# Designing a minibinder against a MaoC family dehydratase

## The site

The site on this MaoC family dehydratase from Actinomycetes posed a mixed chemical problem. A strand edge offered backbone hydrogen bonds, the neighbouring helices offered hydrophobic surface, and both acidic and basic side chains lay close by. A binder had to cover the nonpolar surface while satisfying the polar groups around it.

Target sequence: MTPVPEPAGTRHLTLDTALAWAEVVDDRNPLHTDPEFAATTRFQRPIAHGSLLFALICDALQQGGAHHGDLTVRFRAPVPLGSTVALERDGAGVRLRCGDHRPVDVTWSPTPADPPSKEHSP

Starting binder, 70 residues: MSEEEREALRLIDRIQALLVEAGIDPIELPVVERRMSDGSPTEIRISVDETPPLPPEYAKAIDALLRRHQ

A model of the two together, with the target as the first chain:
């Protein structure tokens, strides 16, 4: 069976996704990785790591050519595993959507390419 | 992924875990700012808005995490 390519900017977040990400960031908090534990919480299902959502946003910006600028991410609501998130172009930036909701607000402010020496000036 | 970036990503998740334990919805928290630069390193600043009040032990724990991160 040939795997179907994922549509551009869409990611289905599964328990396997969360387990793989837990290895990347070394964070196996059962809120993200243990369905039995998550069932005892008000979320009822494991929720995606906030860091994963942040990383997906950064990746989408870079793929769209956004290499210089300031990114602000505000978390508005949890994203349960089993959800599909869509990363959509928003002018020069991106937005992240889950169904009819935006669980994360993204602000992108492009800047000119910064000289490396800026970081040496306190 | 650099160790510095991994630590910043882990900080996002640690703050959200504390908010969940406190019974707080993680609305607008944390706020993550990243400077995207072709020339690395990438700066990540993390802050927590004070809009929802937190029990003192959680507010103190989050402050401690943020101070260690910078």

All structures and outcomes described here were model predictions, and none was tested experimentally.

In the starting complex, the binder's first helix lay against target Val25, Gly50, Ser51 and Phe54. Its first strand paired with the target's backbone between Gly69 and Phe75. Each variant was made from, and compared with, the best design at that point, called the working design.

## The first helix and the paired strand

Adding R6A/L29T was predicted to make binding much weaker, and no reliable pose emerged. Arg6, in the binder's helix, had hydrogen-bonded to the backbone of target Val24 and rested on Val25, whereas binder Leu29 had only grazed target Phe75. Alanine cannot make that side-chain bond, but the paired changes left the cause unresolved.

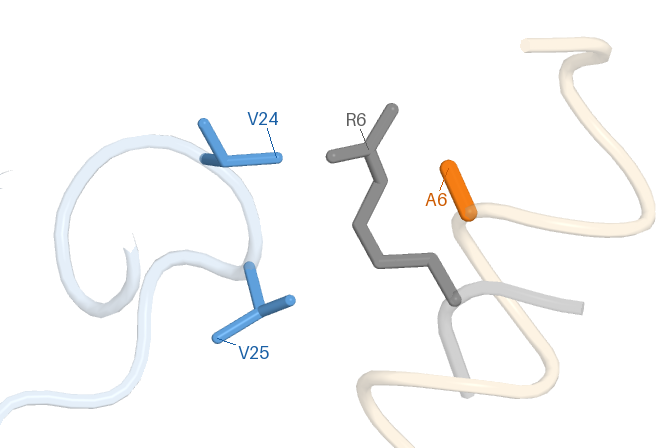
R6A beside target Val24 and Val25, with the old side chain gray, the new one orange and target residues blue. The close-ups each come from a single predicted structure, whose polar contacts are dashed; only those that persist from model to model count as bonds in the text.

The substitution R35K was predicted to match the working design and was not kept. Arg35, on the binder's strand, had formed a salt bridge with target Asp70, while lysine only brushed target Gly69. Binder Arg10 gained contact with target Val25. The bridge therefore seemed dispensable here.

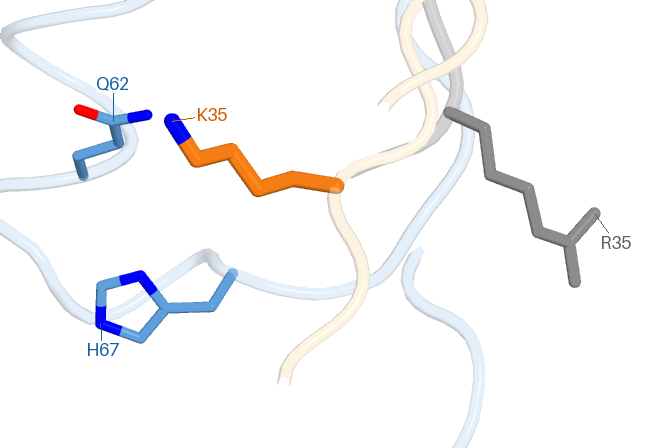
R35K near target Gln62 and His67, with the old binder superimposed on the new pose.

When I27K/P30L was introduced, predicted binding improved, and this variant became the working design. Binder Leu30 lay against target Phe75, as proline had, and added a backbone hydrogen bond to it. Proline lacks an amide hydrogen, so replacing it plausibly extended the strand pairing, although this change was not tested alone. In the binder's loop, Lys27 largely gave up isoleucine's contact with target Arg76.

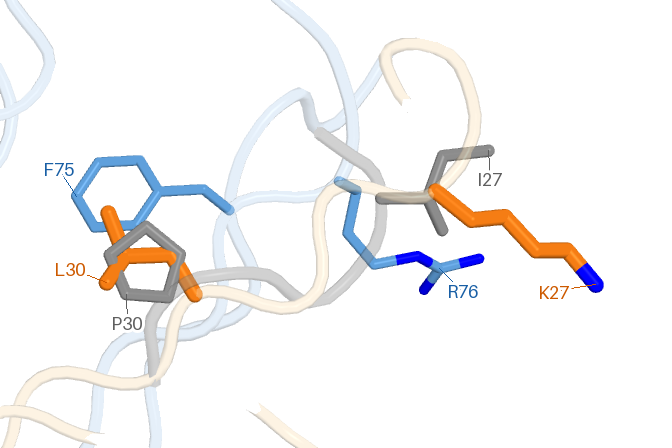
P30L and I27K beside target Phe75 and Arg76.

With K27R/L30F/D49S, predicted affinity fell sharply. The binder adopted a different pose, in which its Phe30 had no stable contact and its Ser49 replaced the salt bridge to target Arg74 with a backbone bond to Gly69. Binder Arg27 now paired with target Asp70. These new bonds evidently did not make up for the original arrangement.

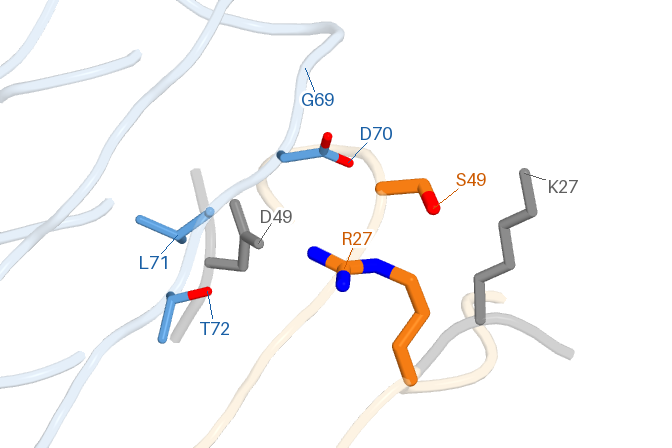
D49S and K27R near target Gly69, Asp70, Leu71 and Thr72, with the old binder superimposed on the new pose.

## The hydrophobic patch and its surroundings

Adding R34A was predicted to tighten binding, and the change was carried forward. Like arginine, binder Ala34 touched target Phe54 and paired with the backbone of Leu71. Binder Met36 now reached target Leu71, and binder Pro41 settled on target Phe54 and Cys58, although contacts with target Gln62 and His67 were lost. Removing a long, charged side chain probably let its neighbours close over this nonpolar patch.

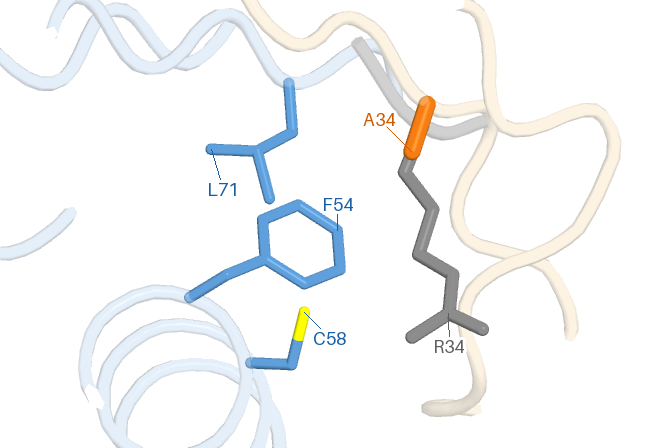
R34A beside target Phe54, Cys58 and Leu71.

M36F was predicted to perform about as well as the working design and was set aside. At this position on the binder's strand, phenylalanine retained methionine's contacts with target Cys58, Leu71 and Trp108 and extended to Leu61, His68 and Gly69. The ring fitted, but wider contact brought no clear benefit.

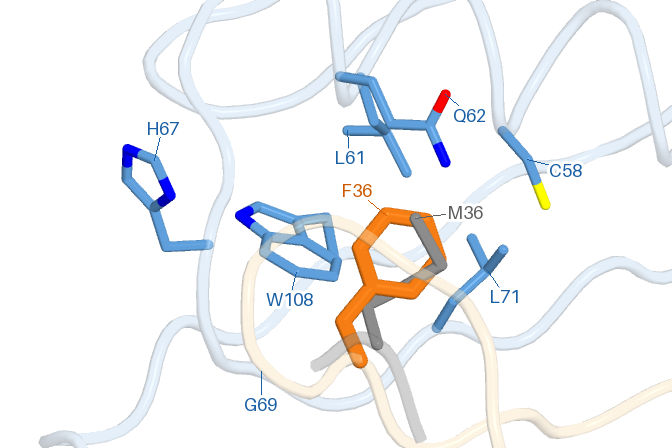
M36F among target Cys58, Leu61, Leu71 and Trp108.

When I12T/E28D was introduced, predicted binding held steady, and neither change was kept. In the binder's helix, Thr12 lost most of isoleucine's packing against target Gly50, Ser51, Phe54 and Phe75. In its loop, Asp28 kept the backbone bond to target Phe75 and gained a salt bridge with Arg76. The loss and gain may have cancelled.

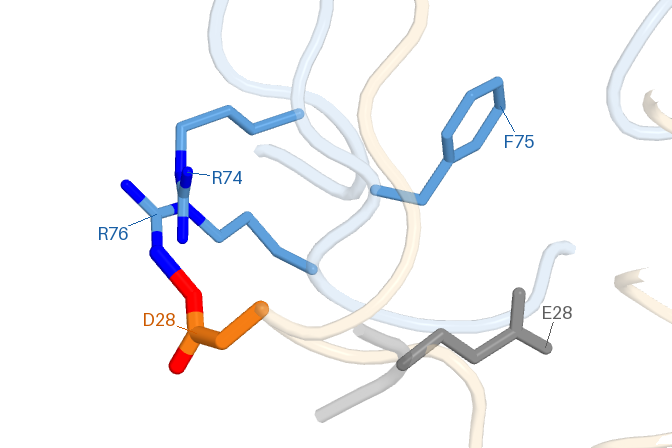
E28D near target Arg74, Phe75 and Arg76, with the old binder superimposed on the new pose.

V20Y/M36F left predicted affinity about the same and was not adopted. Binder Tyr20 added target Ile47 to valine's contacts with Leu31 and Phe43, but lost a backbone hydrogen bond to target Arg42. Binder Phe36 again spread over the patch around target Leu71. The helix thus accommodated a larger residue without evident gain.

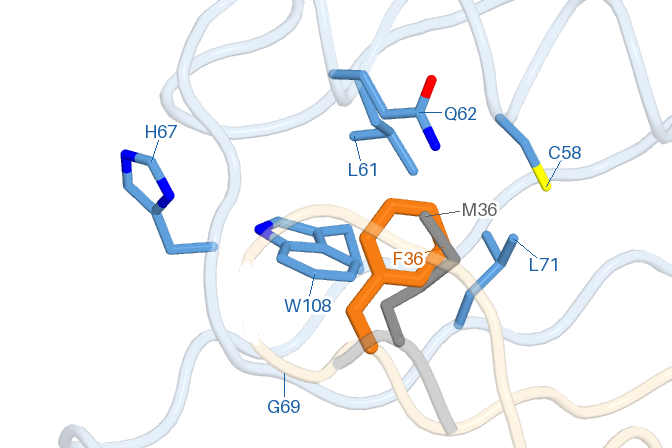
M36F beside target Cys58, Leu61, Gly69, Leu71 and Trp108.

## The loops and the start of the helix

Adding K27D/L30K/E33V/D38T was predicted to weaken binding greatly, leaving no dependable pose. Binder Leu30 had lain on target Phe75, Glu33 on target Thr72, and Asp38 had hydrogen-bonded to target His67 and His68. Binder Lys27 had made little contact. A charge beside the phenylalanine or a disturbed histidine contact could have been responsible, but no change was isolated.

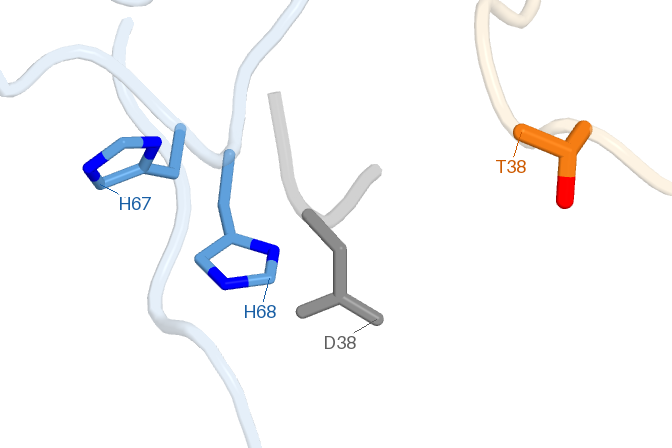
D38T near target His67 and His68, with the variant superimposed on the earlier design's pose.

The pair M1E/K27R was predicted to equal the working design and was not retained. Binder Glu1 lost methionine's contact with target Val24, and binder Arg27, like lysine, only skimmed target Arg76. Both positions appeared peripheral, which suggested that K27R alone had not caused the earlier change of pose.

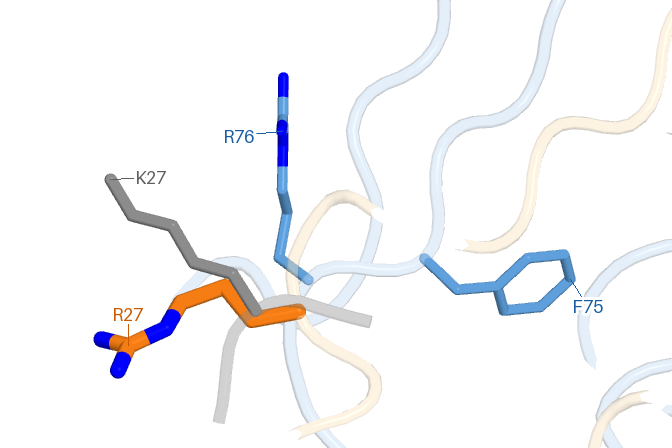
K27R beside target Phe75 and Arg76.

When M1Y/R6N/E28Y/I44V was introduced, predicted binding declined steeply. The pose shifted, and binder Tyr28 spread across target Phe75 to Pro78, its backbone bond moving from Phe75 to Arg76. Binder Tyr1 met target Ala55 instead of Val24, and binder Val44 lost a light touch on target Phe54. Binder Asn6 lacked arginine's bond to target Val24. Both replacements of Arg6 had thus accompanied large losses, though always alongside other changes.

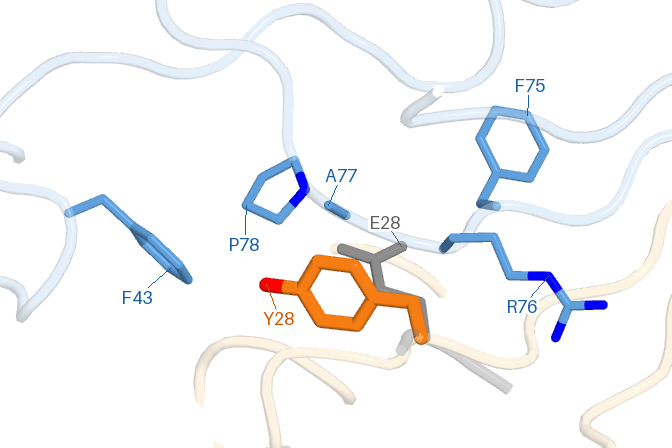
E28Y beside target Phe75, Arg76, Ala77 and Pro78.

After L9P, predicted affinity held, and the change was not kept. Binder Leu9 had packed against target Trp21, Val25, Ser51 and Phe54, whereas proline reached only Val25. Binder Arg10 also lost its hydrogen bond to target Val25. Proline usually disrupts a helix, and the contacts did not explain its tolerance here.

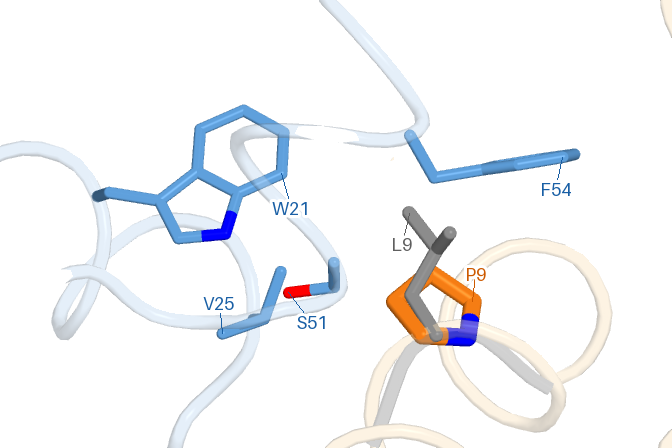
L9P beside target Trp21, Val25, Ser51 and Phe54.

## The strand and the polar face of the helix

Adding A17S/A34V/H69I was predicted to weaken binding. Binder Ser17 gained a hydrogen bond to target Asn29, and binder position 69 stayed away from the interface. Binder Val34 added packing on target Leu71, but binder Met36 lost target Cys58 and Leu71, and binder Pro41 lost target Phe54. This partial reversal of the R34A gains suggested that the branched side chain crowded its neighbours.

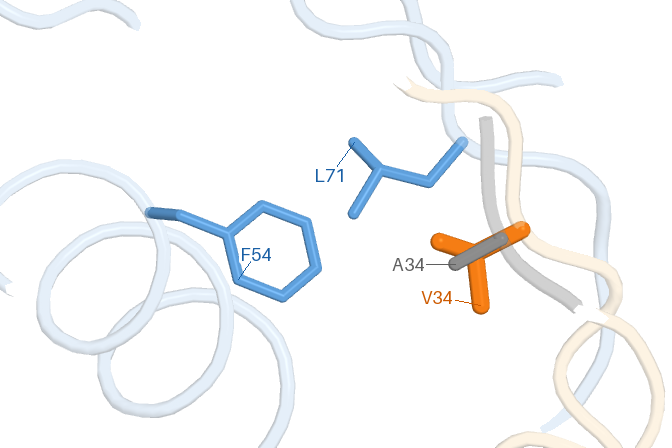
A34V beside target Phe54 and Leu71.

The set P26G/E28G/M36F/S37V was predicted to outperform the working design and replaced it. Binder Gly28 traded contacts with target Phe75 and Arg76 for a backbone hydrogen bond to Arg74. Binder Phe36 covered the hydrophobic patch, and binder Gly39 bonded to target Gln62, while Gly26 and Val37 remained marginal contacts, like their predecessors. Because M36F alone had been neutral, the gain probably required the other changes, perhaps through glycines relaxing the loop.

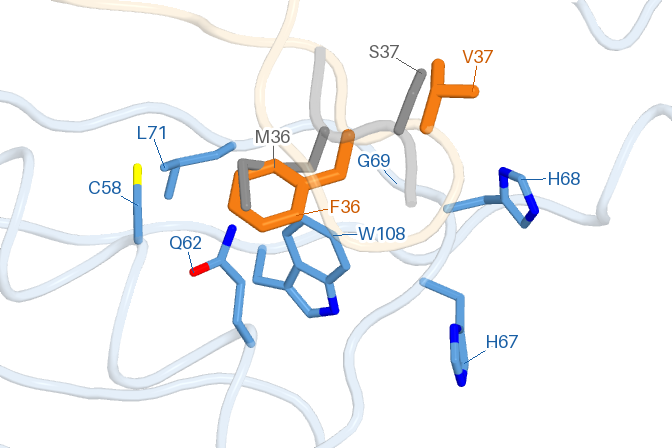
M36F and S37V near target Cys58, His67, His68, Leu71 and Trp108.

When V20L/D25R/L30W/E33I was introduced, predicted binding dropped markedly. Binder Arg25 lost aspartate's salt bridge with target Arg42 and put a like charge beside it, and binder Leu20 lost the backbone bond to that same arginine. Binder Trp30 still paired with target Phe75, but binder Ile12 lost contact with that ring, and binder Ile33 scarcely met target Thr72. Charge reversal and crowding were both plausible causes.

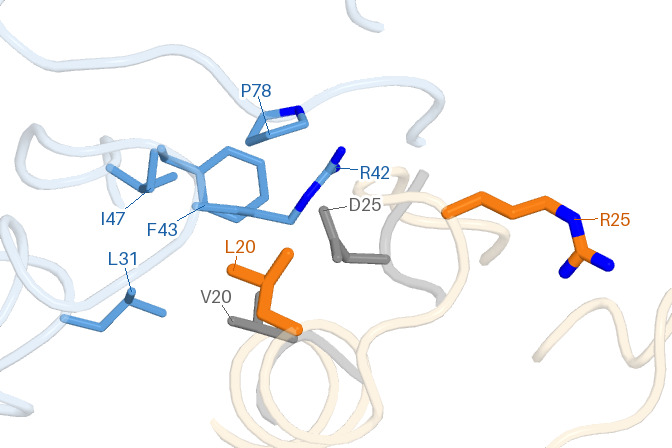
V20L and D25R near target Leu31, Arg42 and Phe43.

With D13N/V31A/E33T, predicted affinity increased, and the variant became the working design. Asp13, in the binder's helix, had sat close to the like charge of target Asp27. Asparagine hydrogen-bonded to that residue while preserving the bonds to target Gly50 and Ser51. Binder Ala31 and Thr33 kept the existing contacts with target Arg74 and Thr72, and binder Asp49 lost its bridge to target Arg74. Relief of repulsion was the likeliest explanation, although D13N was not tested alone.

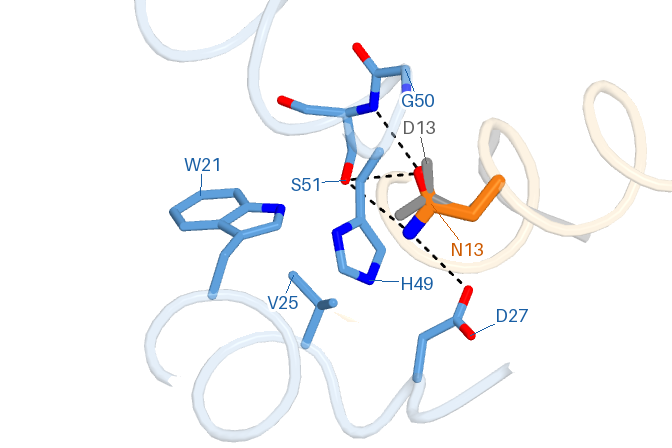
D13N beside target Asp27, His49, Gly50 and Ser51.

## What the target wants from a binder

The best design combined D13N/P26G/I27K/E28G/P30L/V31A/E33T/R34A/M36F/S37V. It had a confidently modelled interface and was predicted to bind far better than the starting binder.

Final binder: MSEEEREALRLINRIQALLVEAGIDGKGLLAVTARFVDGSPTEIRISVDETPPLPPEYAKAIDALLRRHQ

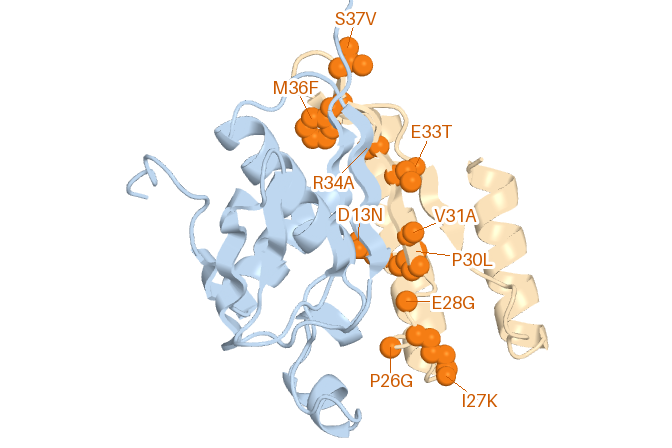
The whole final complex, with the target pale blue, the binder pale orange and side chains that differ from the start as orange spheres.

The predictions favored a binder strand whose positions 30, 32, 34 and 36 paired with the backbone of target Phe75, Val73, Leu71 and Gly69. Along it, they favored leucine at 30, a small residue at 34, and methionine or phenylalanine at 36 against target Cys58, Leu71 and Trp108. The clearest single gain came from alanine at 34, while added bulk at 36 gave none by itself.

On the binder's helix, the favored design placed a neutral hydrogen-bonding residue at 13 beside target Asp27, kept Arg6 against target Val24, and held a nonpolar residue at 20 against target Leu31 and Phe43. In the adjoining loop, it had an acid at 25 facing target Arg42 and glycines at 26 and 28. Binder positions 1, 9, 12 and 35 tolerated lost contacts.

The predictions argued against like charges beside target Asp27 or Arg42, larger side chains at binder position 34, aromatic or charged residues at 30, and replacement of binder Arg6. Most of these cautions came from variants with several changes and so remained inferences.